# A nanobody against a Myxococcales carboxypeptidase regulatory-like domain

The site posed a problem of mixed chemistry. Aromatic and aliphatic side chains lay on its strands, a proline-containing loop ran alongside, and acidic groups were scattered among them. A binder had to cover nonpolar surface while leaving each carboxylate either a partner or access to water. The target was a carboxypeptidase regulatory-like domain-containing protein from a Myxococcales bacterium, and the binder was a 112-residue nanobody.

Target sequence: MHQPLRVVRAWLIGCCVATTLAACTTPVTPILPPLTISTPDVNGDVSITGDADAEAIVFGYNEMRGTGVITTADAVGRYQLVLGADVGDDISVWQRIGTHDGPPRIVTVPGP

Starting nanobody: EVQLVESGGGLVQAGGSLRLSCVASGITLSGKSLAWYRQPPGNERDWVATIFISGTLYADSVKGRFTVSRDNAKNTLYLQMNSLEPEDTATYYCWDYKSDIWGQGTLVTVSS

Predicted complex (target, then binder):
């Protein structure tokens, strides 16, 4: 049912191209596409990289530790998060566009 | 065999409340991240809420009105829905991200 591949939502409804920005249908903030996660480095940190909506806030939350980090995706949507984690920890990763959080993607920290 | 079974759906007047249940078998819900999704008639599934080990995240459309919780002793995930609106009409599903298991869904109809 739920696909691992990114599903691109169609934006091509009578939304706001022409005259004003007054009335758009606000889409739900999408789940992040598949991301890359490293093994922990010598400092115990993992690196998560991927694509988000341009300039979206991207959150990484280590569920096992209750700790998190944030970053802002760049103008082309690239992001990197660095956070402390052990092999086997679950990291929840999601984006916020404006004030609207999207669903998290959950990844497990891989071993070497 | 892993199963998730939703219940508690029904017809309710706008402004009313319902509590949905999702009972798991074949897996233990304690220590897992779980989600509620909903599918309005004729539309795609929309994310509603996620419960982490130590936190919760809600779609903006339900924030402040819906509360997700779990009862580990009963191996059950709950969705408390208050201040229901006709736009909340949908089939509601619970989902376990790691196993990629969905429930069969429970229909909620909110009449105006």
């Amino acid at each position: 049912m739920h696909q691992p591949l990114r599903v691109v939502r169609a934006w091509l409804i009578g939304c706001c191209v022409a005259t004003t920005l007054a009335a758009c249908t606000t889409p739900v903030t999408p789940i992040l596409p598949p991301l890359t996660i490293s093994t922990p480095d010598v400092n115990g940190d993992v690196s998560i990289t991927g694509d988000a909506d341009a300039e979206a806030i991207v959150f990484g939350y280590n569920e096992m530790r209750g700790t998190g980090v944030i970053t802002t995706a760049d103008a082309v949507g690239r992001y990197q998060l660095v956070l402390g984690a052990d092999v086997g920890d679950d990291i929840s990763v999601w984006q916020r566009i404006g004030t609207h959080d999207g669903p998290p993607r959950i990844v497990t920290v891989p071993g070497p | 065999e892993v199963q998730l079974v939703e219940s508690g759906g029904g017809l309710v007047q706008a402004g009313g409340s319902l509590r949905l249940s999702c009972v798991a078998s074949g897996i233990t819900l304690s220590g897992k991240s779980l989600a509620w999704y909903r599918q309005p008639p004729g539309n795609e599934r929309d994310w509603v809420a996620t419960i982490f080990i130590s936190g919760t995240l809600y779609a903006d459309s339900v924030k402040g009105r819906f509360t997700v919780s779990r009862d580990n002793a009963k191996n059950t995930l709950y969705l408390q829905m208050n201040s229901l609106e006709p736009e909340d009409t949908a089939t509601y599903y619970c989902w376990d991200y790691k196993s990629d298991i969905w429930g069969q869904g429970t229909l909620v109809t909110v009449s105006s």

All structures were modeled, so every effect on binding is a prediction and not a measurement. Numbering runs sequentially along each chain, not by an antibody scheme, and residues belong to the binder unless marked as the target's. Each variant was made from the baseline, meaning the best design up to that point, and compared with it.

## CDR1 and CDR2 around target E63

The first replacement, K32V, changed a CDR1 lysine that had no steady contact with the target. Under K32V, predicted affinity went down, and the variant was dropped. The complex could not be modeled reliably, and no lost contact explained the result. A β-branched valine may have altered the shape of the loop.

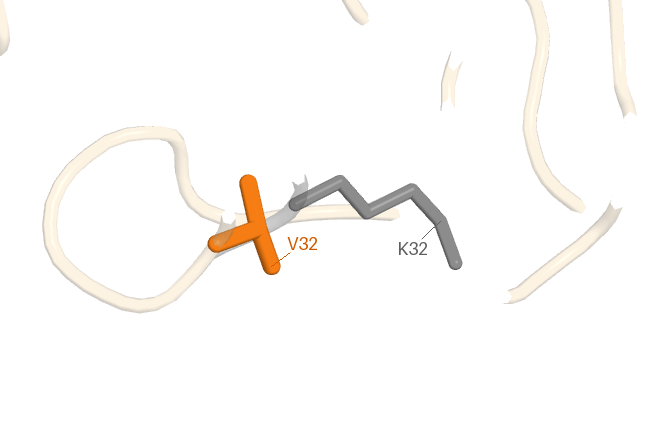
K32V, with the old side chain in gray and the new one in orange; target residues, blue in the close-ups, were too distant to be drawn here. Dashes in these pictures mark polar contacts in a single prediction; the text follows the consensus of the predictions, so the two can differ.

S33Q+L57F changed two loops together. S33 in CDR1 had hydrogen-bonded to target E63, while L57 in CDR2 had rested against target W94, D101 and P104. The predicted call on this pair was a large reduction in binding. No trustworthy pose emerged, and the loss could not be assigned to either replacement alone. Neither was carried into the next variant.

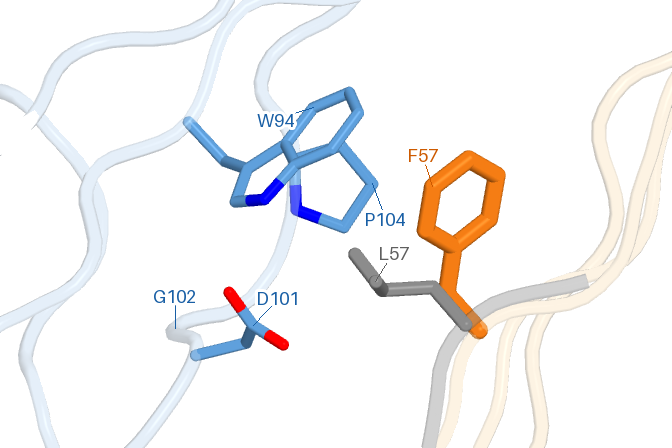
L57F, with the variant laid onto the baseline pose beside target W94, D101, G102 and P104.

I53P put proline in place of a CDR2 isoleucine that had leaned on target E63. The prediction placed it below the baseline, so the isoleucine stayed. The binding geometry was uncertain. Proline removes a backbone NH and restricts backbone rotation, either of which might have distorted CDR2.

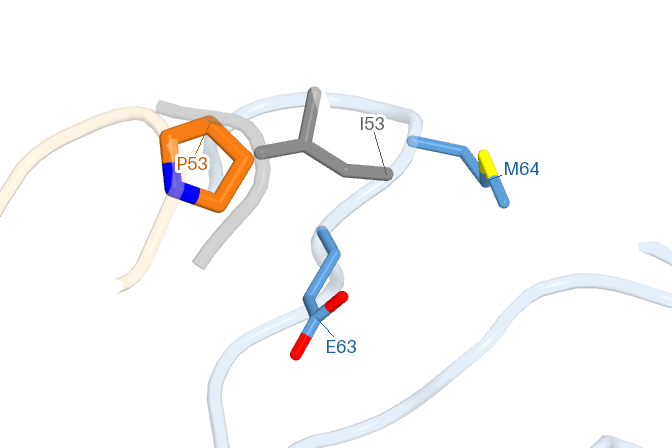
I53P shown with target E63 and M64.

I53W exchanged the same isoleucine, and its contact with target E63, for the largest aromatic side chain. With I53W applied, binding was predicted to be reduced, and the baseline stood. Again there was no dependable model of the complex. Taken with the proline result, this suggested that the position suited a moderately sized side chain on an ordinary backbone.

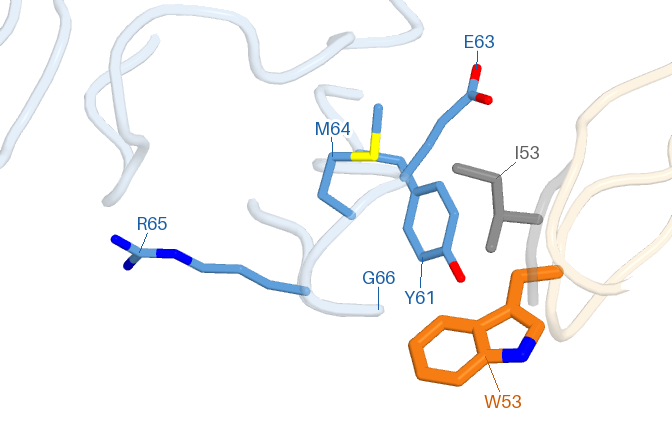
I53W among target Y61, E63, M64, R65 and G66.

## CDR2 against target W94 and P104

L57I moved the branch point of the leucine that lay against target W94, D101 and P104. Built into the baseline, it roughly preserved predicted binding and was not adopted. Isoleucine kept the same partners, but the pose shifted. The I53 backbone gained a hydrogen bond to target Y61, K63 gained one to the backbone of target T99, and Y97 reached target E63. Meanwhile F52 left target S92 and P104, and S54 lost its hydrogen bond to target Y61. These gains and losses may have canceled out.

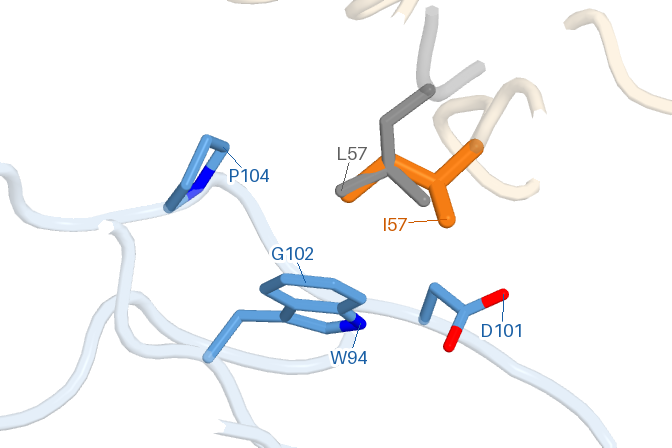
L57I beside target W94, D101, G102 and P104.

L57Y brought a phenol ring to the leucine's place against target W94, D101 and P104. It was flagged in the prediction as probably far looser than the baseline, and leucine was retained. The variant had no convincing bound arrangement. Since an isomer of leucine had been tolerated, the likely difficulty was tyrosine's bulk, flat shape or added polarity.

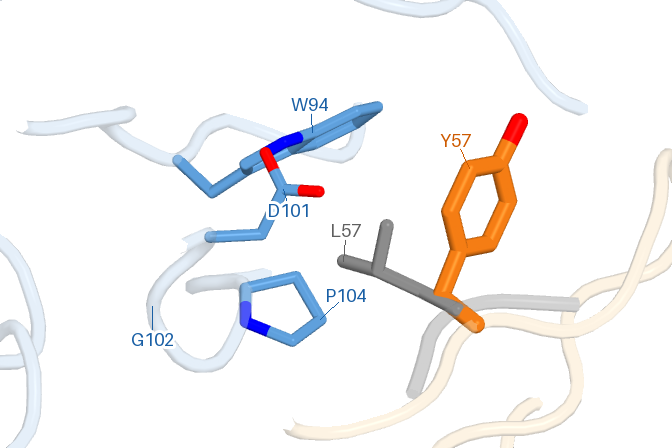
L57Y superimposed on the baseline pose, with target W94, D101, G102 and P104.

F52Y added a hydroxyl to the CDR2 phenylalanine that covered target S92, W94 and P104. Under this replacement, computed affinity fell sharply, and it was set aside. Its contacts could not be read with confidence. A hydroxyl pushed into a packed interface must shed water, and this one may have found neither room nor a partner.

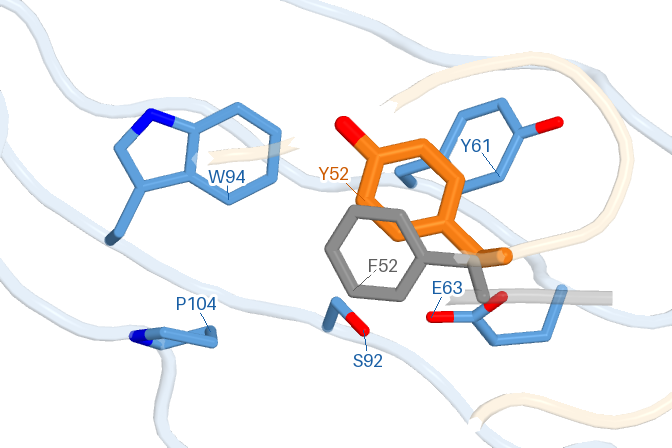
F52Y with target Y61, E63, S92, W94 and P104.

I53V+L57Y shortened the isoleucine touching target E63 and put tyrosine in place of the leucine on target W94, D101 and P104. The predicted call was much weaker binding, leaving the baseline unchanged. No reliable complex was obtained. L57Y alone had already caused a large loss, so the result said little about valine except that it did not rescue the tyrosine.

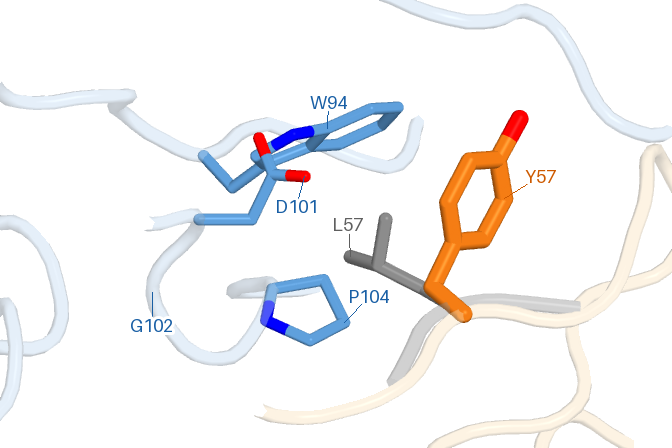
L57Y from I53V+L57Y, laid onto the baseline pose near target W94, D101, G102 and P104.

## CDR3 and CDR1 near target I106 and E63

Y97V removed the ring of a CDR3 tyrosine that sat against target I106. The comparison put its predicted binding about level with the baseline, which kept its tyrosine. Valine still touched target I106, and K98 added packing against its salt-bridge partner, target D90. In this background, a small hydrophobic side chain seemed sufficient at position 97.

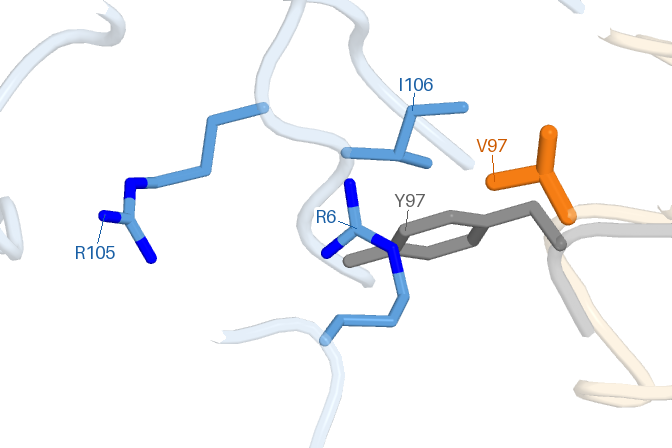
Y97V shown with target R6, R105 and I106.

S33E introduced a carboxylate where serine had hydrogen-bonded to target E63. With it applied, binding was expected to be greatly reduced, and the variant was discarded. The model gave no firm placement for the nanobody. Charge repulsion was a plausible cause, because target E63 and D90 both lay near this position.

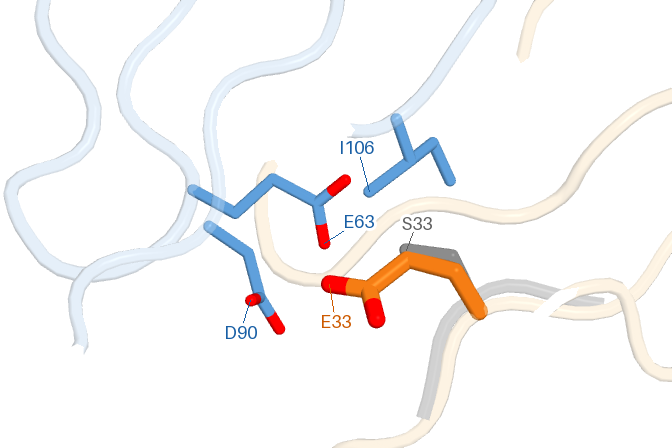
S33E overlaid on the baseline pose, with target E63, D90 and I106.

## The aromatic patch at target Y61 and W94

S30N+G55F changed a CDR1 serine and a CDR2 glycine, neither of which had a persistent target contact. Engineered into the baseline, the pair tightened predicted binding, and both replacements were carried forward. F55 lay against target Y61 and W94, while N30 still had no steady partner. Burial of aromatic surface by the new ring was the likeliest explanation, although neither replacement was tested alone.

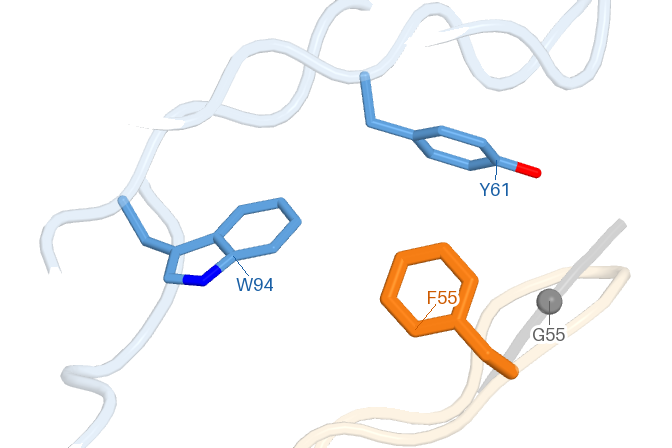
G55F beside target Y61 and W94.

On this new baseline, L57V trimmed a carbon from the leucine contacting target W94, D101 and P104. The prediction flagged it as probably much looser, so L57 remained. No well-defined pose was available to inspect. Valine may have been too short to fill a space that leucine and isoleucine could both occupy, which, alongside L57Y, implied a narrow size window.

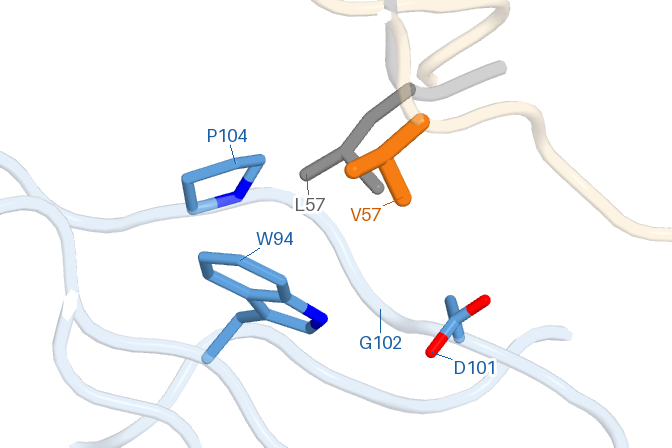
L57V with target W94, D101, G102 and P104.

F55E swapped the ring lying on target Y61 and W94 for an acidic side chain. Under F55E, predicted affinity dropped steeply, and phenylalanine was kept. The bound geometry was unresolved. Glutamate would cover aromatic surface poorly and bring negative charge to an already acidic site. The result supported a role for F55, without separating the loss of the ring from the cost of the charge.

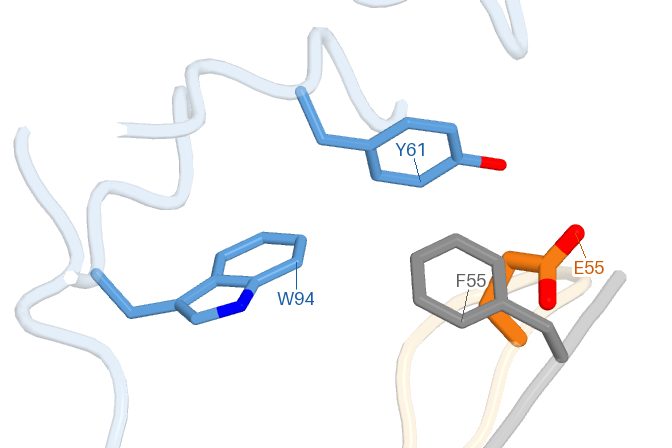
F55E shown with target Y61 and W94.

F52L substituted a smaller, aliphatic side chain for the phenylalanine, which in this baseline touched target Y61, E63, S92 and P104. Here the predicted call was enhanced binding, and the variant became the baseline. Leucine retained only the contacts with target E63 and S92, so added contact did not explain the gain. It may have fitted more easily in a loop that now also carried F55. Limited room would also account for the earlier F52Y result.

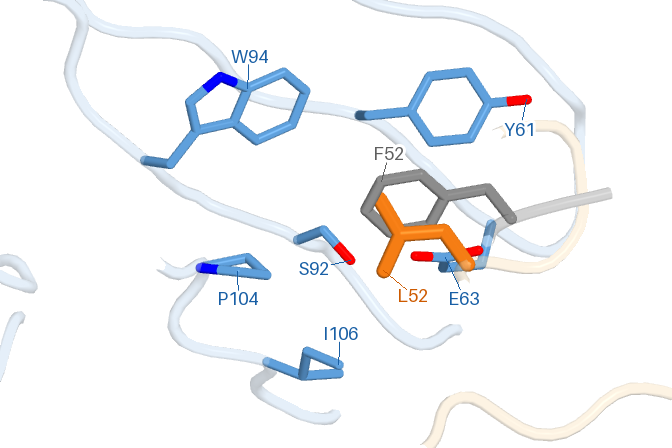
F52L among target Y61, E63, S92, W94, P104 and I106.

## CDR1 facing target E63 and D90

S33Q, now made alone, lengthened a serine that by this stage only grazed target E63 and I106. The prediction placed it above the baseline, and it was carried forward. Glutamine hydrogen-bonded to target D90 and rested on target I106, while Y97 gained a hydrogen bond to the backbone of target P104. The neutral amide apparently offered glutamate's reach without its repulsion. This made L57F the likelier cause of the loss in S33Q+L57F, though the background had changed since then.

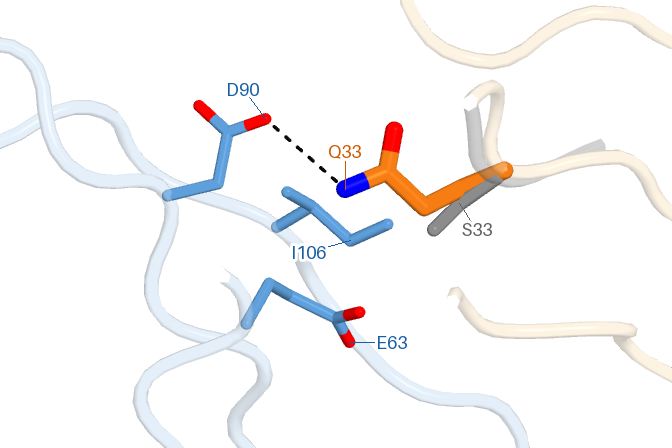
S33Q beside target E63, D90 and I106.

Q33R put a positive charge in place of the glutamine that engaged target D90 and I106. With Q33R applied, modeled binding was reduced, and glutamine stayed. Arginine formed a salt bridge with target D90 and lay against target E63, D90 and I106. However, K98 lost both its own salt bridge to target D90 and its hydrogen bond to target T108. The new cation seemed to have displaced an existing one, a reminder that an acidic residue may already have the partner it needs.

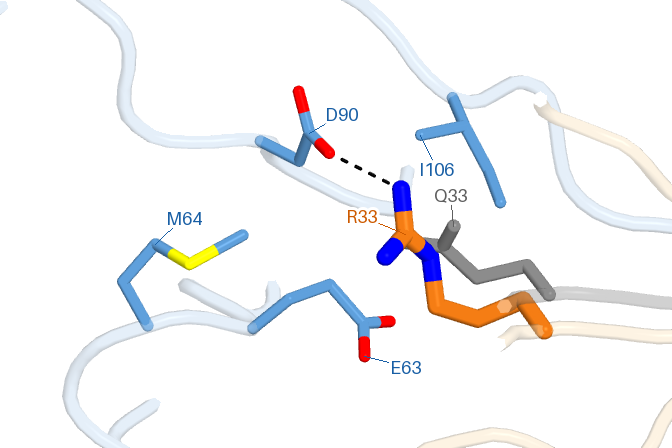
Q33R with target E63, M64, D90 and I106.

Q33Y+L57Y installed tyrosines in place of the glutamine on target D90 and I106 and the leucine on target W94, D101 and P104. Introduced into the baseline, the pair greatly loosened predicted binding and was rejected. Y33 hydrogen-bonded to target D90 and touched target E63 and I106, but Y57 no longer met target D101, and the pose moved. L52 traded target S92 for target I106, I53 left target E63, and F55 came off target W94. Disturbed CDR2 packing was a likely cause, consistent with the other L57Y variants, and the effect of Y33 itself remained unknown.

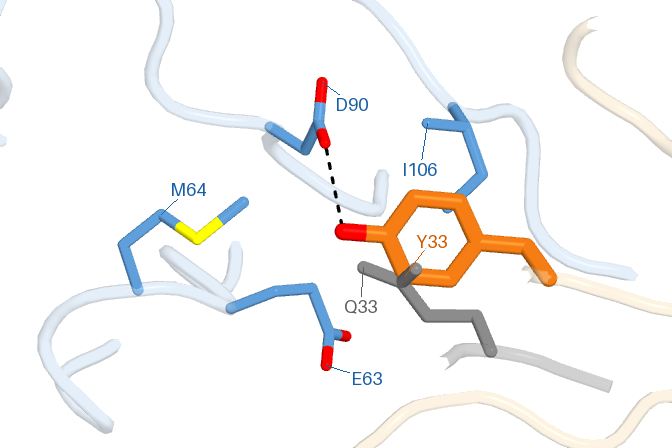
Q33Y from Q33Y+L57Y, shown with target E63, M64, D90 and I106.

## The interface as a whole

The best design carried S30N+S33Q+F52L+G55F. It was predicted to bind far better than the starting nanobody, and its interface was modeled with confidence.

Final nanobody: EVQLVESGGGLVQAGGSLRLSCVASGITLNGKQLAWYRQPPGNERDWVATILISFTLYADSVKGRFTVSRDNAKNTLYLQMNSLEPEDTATYYCWDYKSDIWGQGTLVTVSS

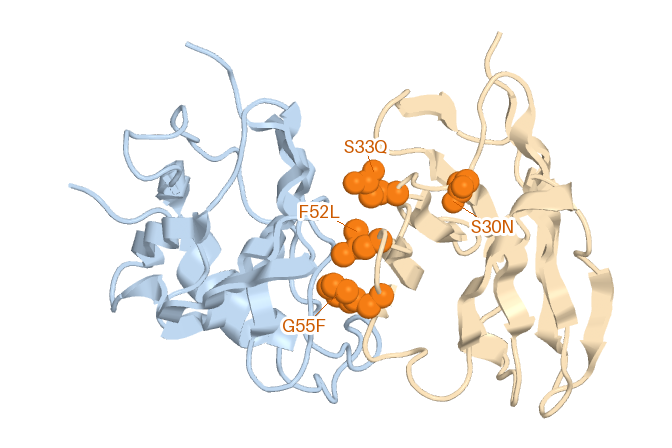
The whole final complex, with the target in pale blue, the binder in pale orange and the side chains that differ from the start as orange spheres.

In the final model, the framework held one target loop. W47 lay along target G102, P103 and P104, T50 touched target P104, D60 hydrogen-bonded to target H100, and K63 paired with target D101 and the backbone of target T99. These positions were never varied, nor was S54, which hydrogen-bonded to target Y61, so their preferences remained untested.

In CDR2, the predictions favored hydrophobic side chains of closely matched size: leucine at 52, isoleucine at 53 against target E63 and M64, phenylalanine at 55 over target Y61 and W94, and leucine or isoleucine at 57. Near target D90, they favored a long, neutral hydrogen-bond donor at 33, with K98 left free to engage target D90 and T108. Position 97 accepted tyrosine or valine against target I106, though valine was tested only in the starting design.

The predictions argued against acidic residues at 33 or 55, an arginine at 33 competing with K98, tyrosine at 52 or 57, valine at 32 or 57, and proline or tryptophan at 53. Overall, they favored a binder that covered the target's aromatic patch without crowding it and gave its carboxylates hydrogen bonds while leaving existing salt bridges intact.